# A Minibinder on the Helices of FlgN

A single phenylalanine on a loop stood out in an otherwise helical site on FlgN, a bacterial flagellar protein. The binder modelled against this target was a 75-residue minibinder.

Target sequence: MQELLNIMRQEVELHEQLISQLQKESEGFGRLRGSELLKLQGEKSRCVRATARLERERIQFVEKLADSWNTKSKELTLSVIIDRTEDEFSKPLQQCFERLKSLVAEIRKIADENALQASGRLKSVESSIRFMSQLQNGPPTYSDAGKLQNGTSTMSRTEA

Starting binder sequence: SKEFERKLKELKEEKEKTFKENPFFEKQRELVEEKFNLKESTIVNKEKHKMMKALEERAVGPEAAKRILNGEPDD

Predicted starting complex, target first:
Amino acid sequence: MQELLNIMRQEVELHEQLISQLQKESEGFGRLRGSELLKLQGEKSRCVRATARLERERIQFVEKLADSWNTKSKELTLSVIIDRTEDEFSKPLQQCFERLKSLVAEIRKIADENALQASGRLKSVESSIRFMSQLQNGPPTYSDAGKLQNGTSTMSRTEA
Amino acid sequence: SKEFERKLKELKEEKEKTFKENPFFEKQRELVEEKFNLKESTIVNKEKHKMMKALEERAVGPEAAKRILNGEPDD
Repeated sequence: MQELLNIMRQEVELHEQLISQLQKESEGFGRLRGSELLKLQGEKSRCVRATARLERERIQFVEKLADSWNTKSKELTLSVIIDRTEDEFSKPLQQCFERLKSLVAEIRKIADENALQASGRLKSVESSIRFMSQLQNGPPTYSDAGKLQNGTSTMSRTEA
Repeated sequence: SKEFERKLKELKEEKEKTFKENPFFEKQRELVEEKFNLKESTIVNKEKHKMMKALEERAVGPEAAKRILNGEPDD
């Protein structure tokens, strides 16, 4: 049970870090330089990877616990574990669980707001790149294949 | 997680190919880098969302987790 509690506490800490990173991202749209955005994305990616490792550790722990309790791991939710555990671990596990519920809700809200801002910014940036490509190449022209030249090939942009 | 890492690798390779094959984008480096940084942010956010959804489903069950992720009261 101490192992599960340690995993849960680390998950709480990583979720708190992720909120901080999301808040920095929200405040930084349109203001942060490319290098600062890259650094923030790196921090988010590392946080996401660390969370994924902790989730795997928790899954492995629950599978061991389910075997020990002669039950299926699918039936062994955190709520069930808390109900069947001694007060020494049940209370701090419940506290972590309630904190995680609150953090997940807040992260979802900020992440959704940031996703809308990022999508709008991406469309603006793509339009600017397309416009500048047209200035370099001039007005759109037809090729022998009847294709517009101002449409950059897949080599110059990812597909949406 | 394997799909997440693959998507990040593919995006990095596409960025490198974009600059290598088209010198015009070197002059627009900041805009092109911002484009790829925003695309990476989308991939990271989707992976984070998947992990949060999985966490809550394991913790409370699918129906209660859906309410929490949607911001509804669970009491």

All structures and changes in binding came from computation, not measurement. Each mutant was built on the working design, meaning the best binder so far.

## K39→L and L55→I

Predicted binding after K39→L and L55→I remained comparable. On binder helix 2, L39 rested against target L122 as the lysine had, suggesting that either carbon chain could serve. I55 leaned on target E55, which the leucine had only grazed. Neither mutation was kept.

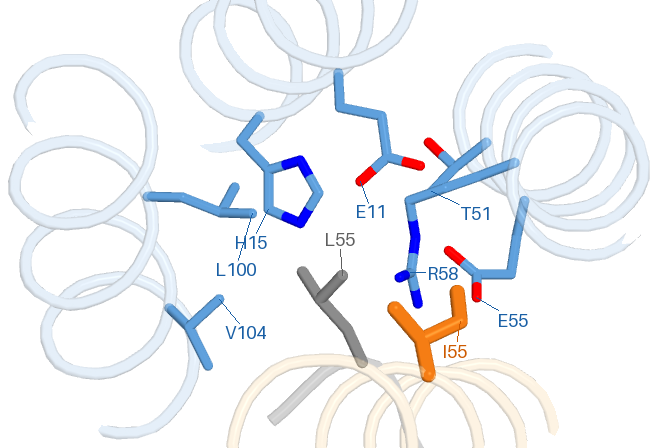
L55→I, with the old side chain in gray, the new in orange, and target residues including H15, E55 and V104 in blue. Each close-up shows one of several predicted models, with close polar atoms joined by dashes; the text goes by what most predictions agree on, which may be fewer bonds.

## Q28→I, L55→I and D74→T

Under Q28→I, L55→I and D74→T, computed affinity moved downward. Binder Q28 had lain against target M132, and the binder's loop residue D74 had formed a salt bridge with target K101. The mutant could not be placed reliably, so the cause stayed unresolved, and the starting design was retained.

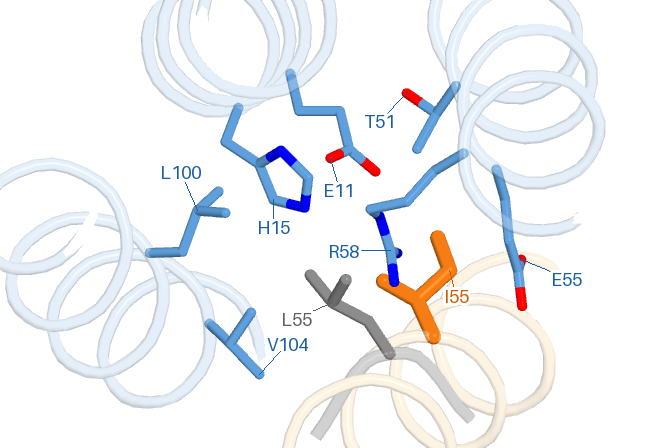
L55→I among target E11, H15, E55 and V104.

## E21→Q, E40→D and L69→V

Relative to the working design, E21→Q, E40→D and L69→V made a far poorer predicted binder and were discarded. Binder E21 had held no stable contact, E40 had brushed target Q41 and S45, and L69 had skimmed target R108. These marginal contacts did not explain the loss, and the mutant's placement was uncertain.

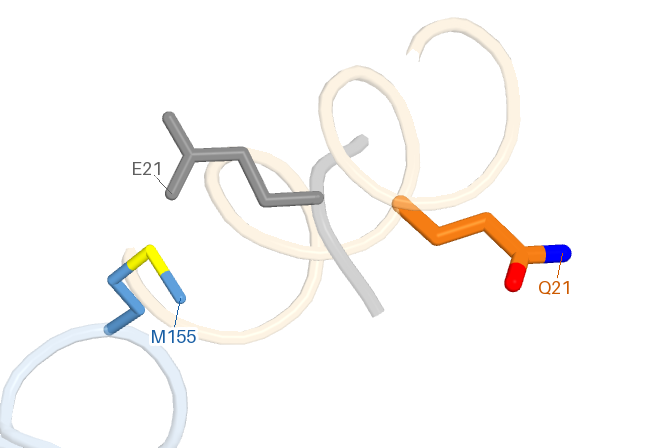
E21→Q near target M155, with the mutant laid onto the earlier design's pose.

## K35→Y

With K35→Y in place, the binder was predicted to match the working design. The tyrosine on helix 2 met the same target residues as the lysine, L122, E126 and I129, so the ring apparently added little. The lysine stayed.

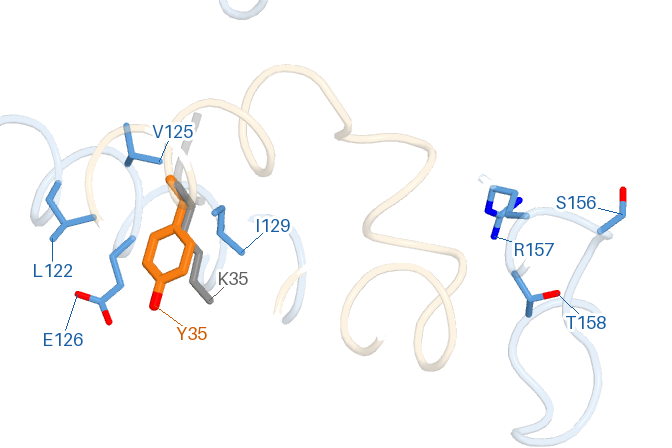
K35→Y beside target L122, V125, E126 and I129.

## E21→F

The E21→F mutation hurt predicted binding and was dropped. The glutamate on helix 1 had lacked a lasting target partner, and the mutant gave no dependable complex. Both mutants lacking this glutamate had lost ground, perhaps reflecting a role for its charge that the contacts did not reveal.

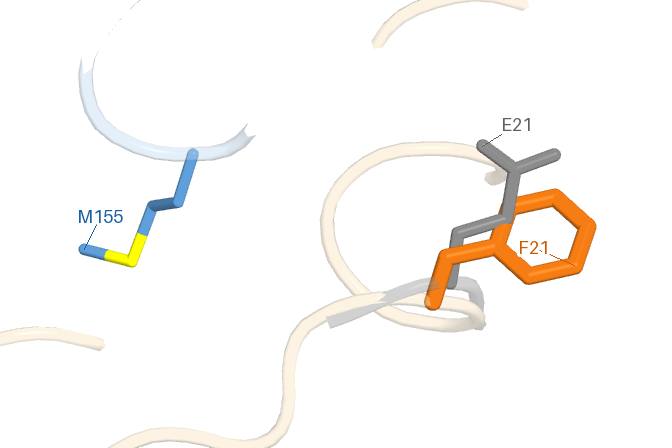
E21→F near target M155.

## S41→K

For S41→K, the prediction was weaker binding than the working design's. The serine on helix 2 had hydrogen-bonded to target E25 and K44. A long, positive side chain may have been crowded there or repelled by the target lysine, although no trustworthy pose was available to show it. The serine was retained.

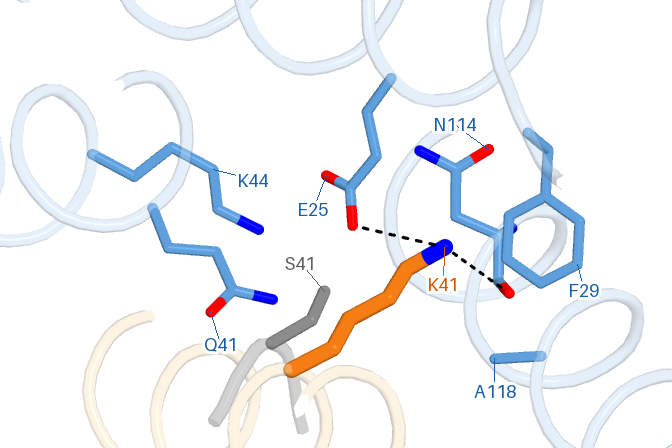
S41→K among target E25, F29, Q41 and K44.

## A59→L

Predicted binding after A59→L improved greatly. The alanine, late in helix 2, had touched target F97 and made backbone hydrogen bonds with target L78 and S79. The leucine nestled against target L78, F97 and L100, probably filling hydrophobic space that a methyl group left open.

Elsewhere, binder Q28 and N45 gained hydrogen bonds to target Q136 and E25, respectively, while binder F24 lost touch with target Q136. This mutant became the working design.

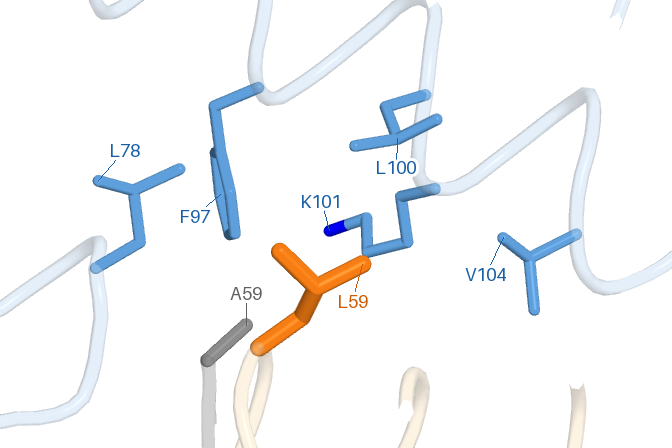
A59→L beside target L78, F97 and L100.

## F25→S, T42→I and L55→K

Under F25→S, T42→I and L55→K, computed affinity moved sharply upward. Binder loop position 25 only grazed target Q136 before and after. I42 settled against target A118 and S119, where the threonine had made little contact. K55 kept the leucine's contact with target V104 while adding a hydrogen bond to target H15 and a salt bridge to target E55.

Lysine plausibly suited this mixed patch by offering both a nonpolar stem and a charged tip. However, the pose also shifted, and no single mutation could be credited. All three were carried forward.

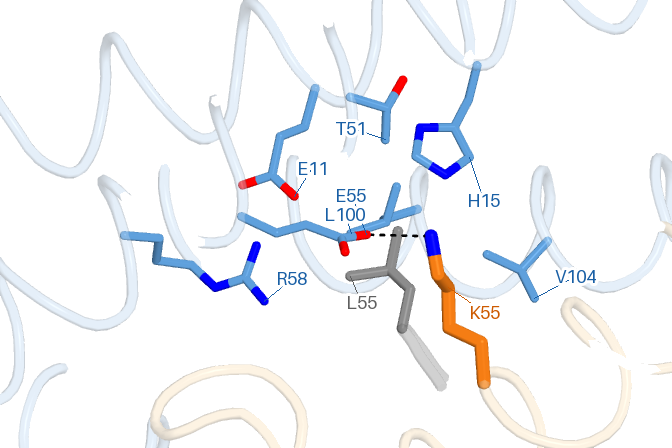
L55→K among target E11, H15, E55 and V104.

## N45→S and K53→Y

Relative to the working design, N45→S and K53→Y made a far poorer predicted binder. On helix 2, N45 had hydrogen-bonded to target E25 and rested on target A111 and A115, whereas the shorter serine scarcely reached target E25 and K44. Y53 largely lost the lysine's contact with target R108.

The binder also shifted, bringing its K48 close to the like charge of target K44. Any of these changes could have contributed, and the pair was rejected.

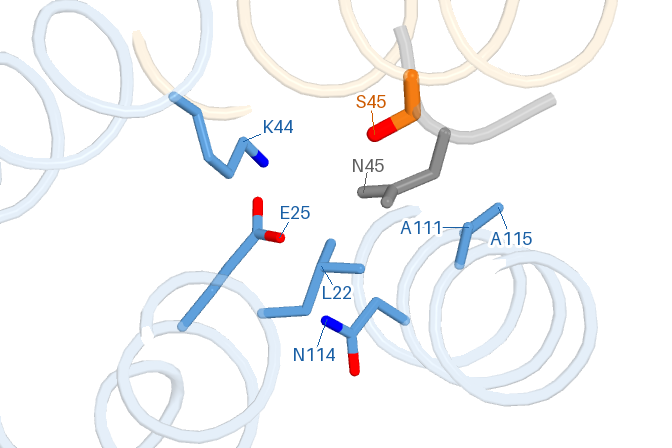
N45→S near target E25, K44, A111 and A115.

## K48→L, K55→L and L69→F

With K48→L, K55→L and L69→F in place, the binder was expected to equal the working design. Binder K48 had touched target L18, I107 and A111, while L48 met target L18, L22 and V48. L55 kept target V104 but gave up the lysine's polar bonds. On helix 3, position 69 exchanged target R58, V62 and L78 for target R108. Gains and losses may have cancelled, and none of the mutations was adopted.

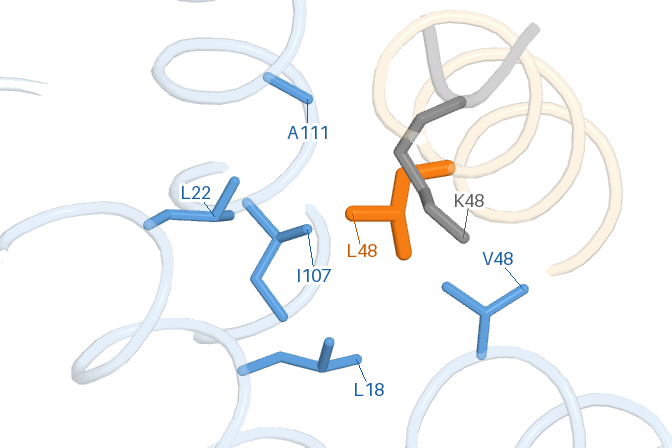
K48→L among target L18, L22, V48, I107 and A111.

## N70→R

The N70→R mutation was neutral for predicted binding and was not kept. The asparagine on helix 3 had hydrogen-bonded to the backbone of target S73, whereas the arginine found no consistent partner. That bond therefore seemed dispensable.

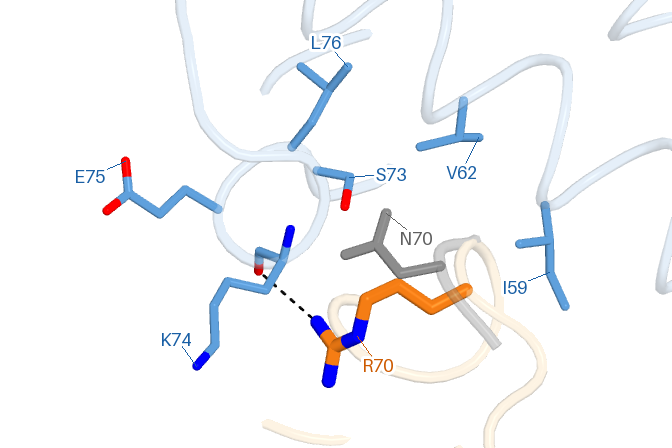
N70→R near target S73, K74 and E75.

## N45→S, L69→F and N70→L

For N45→S, L69→F and N70→L, the computed result was weakened binding. Binder S45 touched target N114 and A115 but lacked the hydrogen bond to target E25. F69 lay against target M8, L78 and I81, and L70 only brushed target S73. A second decline involving N45→S suggested that the amide mattered, although neither mutant isolated it. The working design stood.

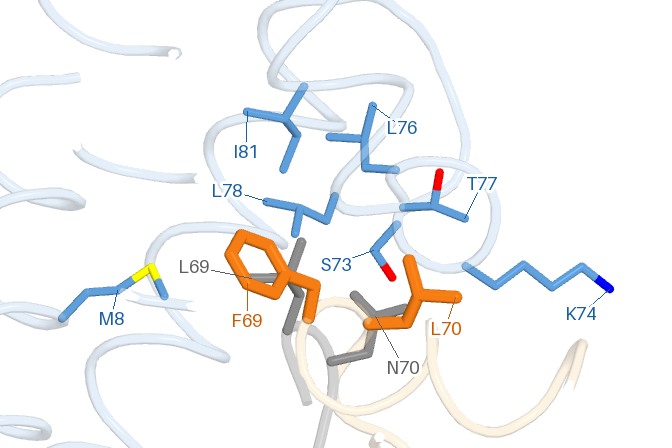
L69→F and N70→L beside target M8, S73, L78 and I81.

## L38→F and I42→F

Predicted binding after L38→F and I42→F deteriorated greatly. Binder L38 had occupied a patch formed by target F29, A118, R121, L122 and V125. F42, a helical turn away, took over that patch, while F38 lay against target R33, G34 and L37. The salt bridge from binder E34 to target R121 disappeared. Two rings were probably too bulky for the original arrangement, and both were discarded.

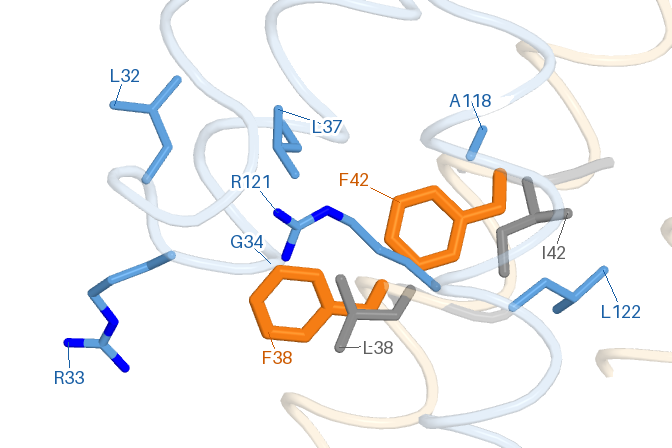
L38→F and I42→F near target G34, L37, A118 and R121, with the old binder laid onto the new pose.

## K48→I and E56→A

Under K48→I and E56→A, modelled affinity moved upward. Binder I48 kept the lysine's contacts with target L18 and A111 and exchanged target I107 for L22 and V48. A56, also on helix 2, surrendered the glutamate's salt bridge to target R108. The pose shifted, with binder N45 gaining a hydrogen bond to target K44 and binder K55 losing one to target H15.

Removing a charge from nonpolar surroundings may have helped, but neither mutation was tested alone, and leucine at position 48 had brought no net gain in different company. Both mutations entered the working design.

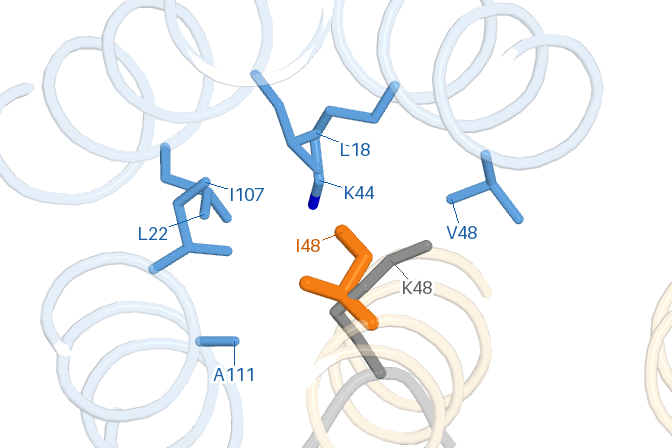
K48→I among target L18, L22, V48 and A111.

## E14→F

Relative to the working design, E14→F made an equivalent predicted binder. Neither side chain at this helix 1 position engaged FlgN steadily, which probably explained the indifference. The glutamate stayed.

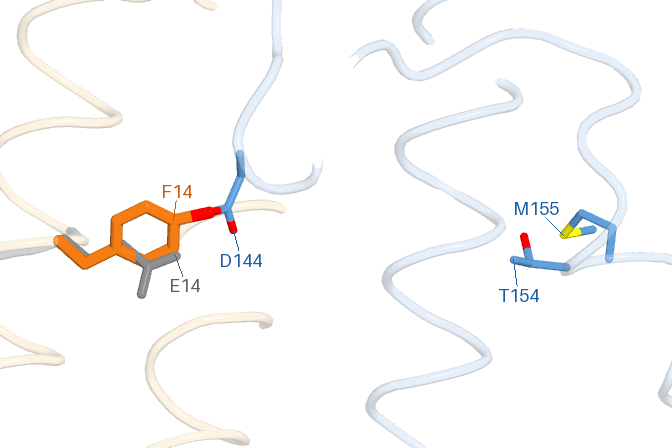
E14→F with target D144, T154 and M155.

## S41→A, H49→Y and D74→S

With S41→A, H49→Y and D74→S in place, the binder appeared to match the working design in computed affinity. Binder A41 still touched target Q41 but lost the hydrogen bond to target E25. Y49 lay against target R108 and D112 as the histidine had, hydrogen-bonding to the arginine instead of the aspartate. S74 gave up the salt bridge to target K101. The lost bonds were apparently minor or compensated, and the mutations were not kept.

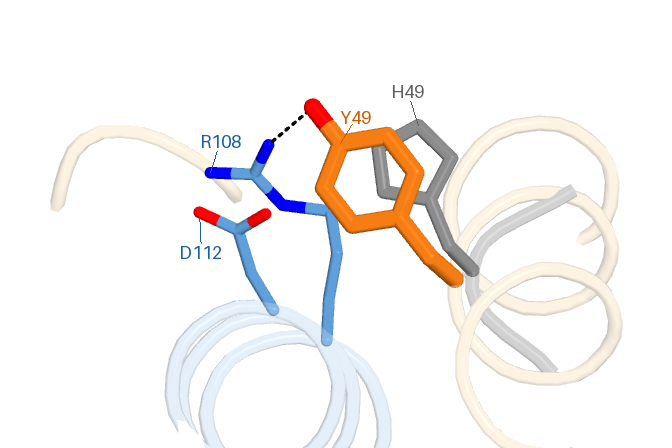
H49→Y beside target R108 and D112.

## The resulting design

The best design overall carried F25→S, T42→I, K48→I, L55→K, E56→A and A59→L. It was predicted to bind far better than the start, through a confidently modelled interface.

Final binder sequence: SKEFERKLKELKEEKEKTFKENPFSEKQRELVEEKFNLKESIIVNKEIHKMMKAKAERLVGPEAAKRILNGEPDD

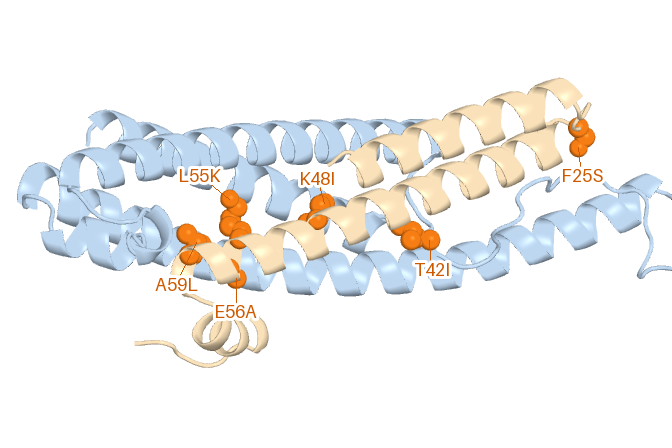
The final complex, with the target in pale blue, the binder in pale orange, and side chains that differ from the start as orange spheres.

## What FlgN asked of a binder

The predictions favored an interface carried by binder helix 2, with aliphatic side chains spaced along it. The clearest case was leucine at 59, against target F97 and L100. Leucine at 38 met the patch around target F29, while isoleucines at 42 and 48, supported only in combinations, faced target A118 and target L18 and L22, respectively.

Between these anchors, the favored designs matched the target's polar groups. A small residue at binder position 41 and asparagine at 45 lay near target E25 and K44, glutamate at 34 paired with target R121, and lysine at 55 reached target E11 and E55.

The predictions argued against lysine at binder position 41, paired phenylalanines at 38 and 42, combinations that shortened N45 to serine and, for less clear reasons, replacement of the binder's E21.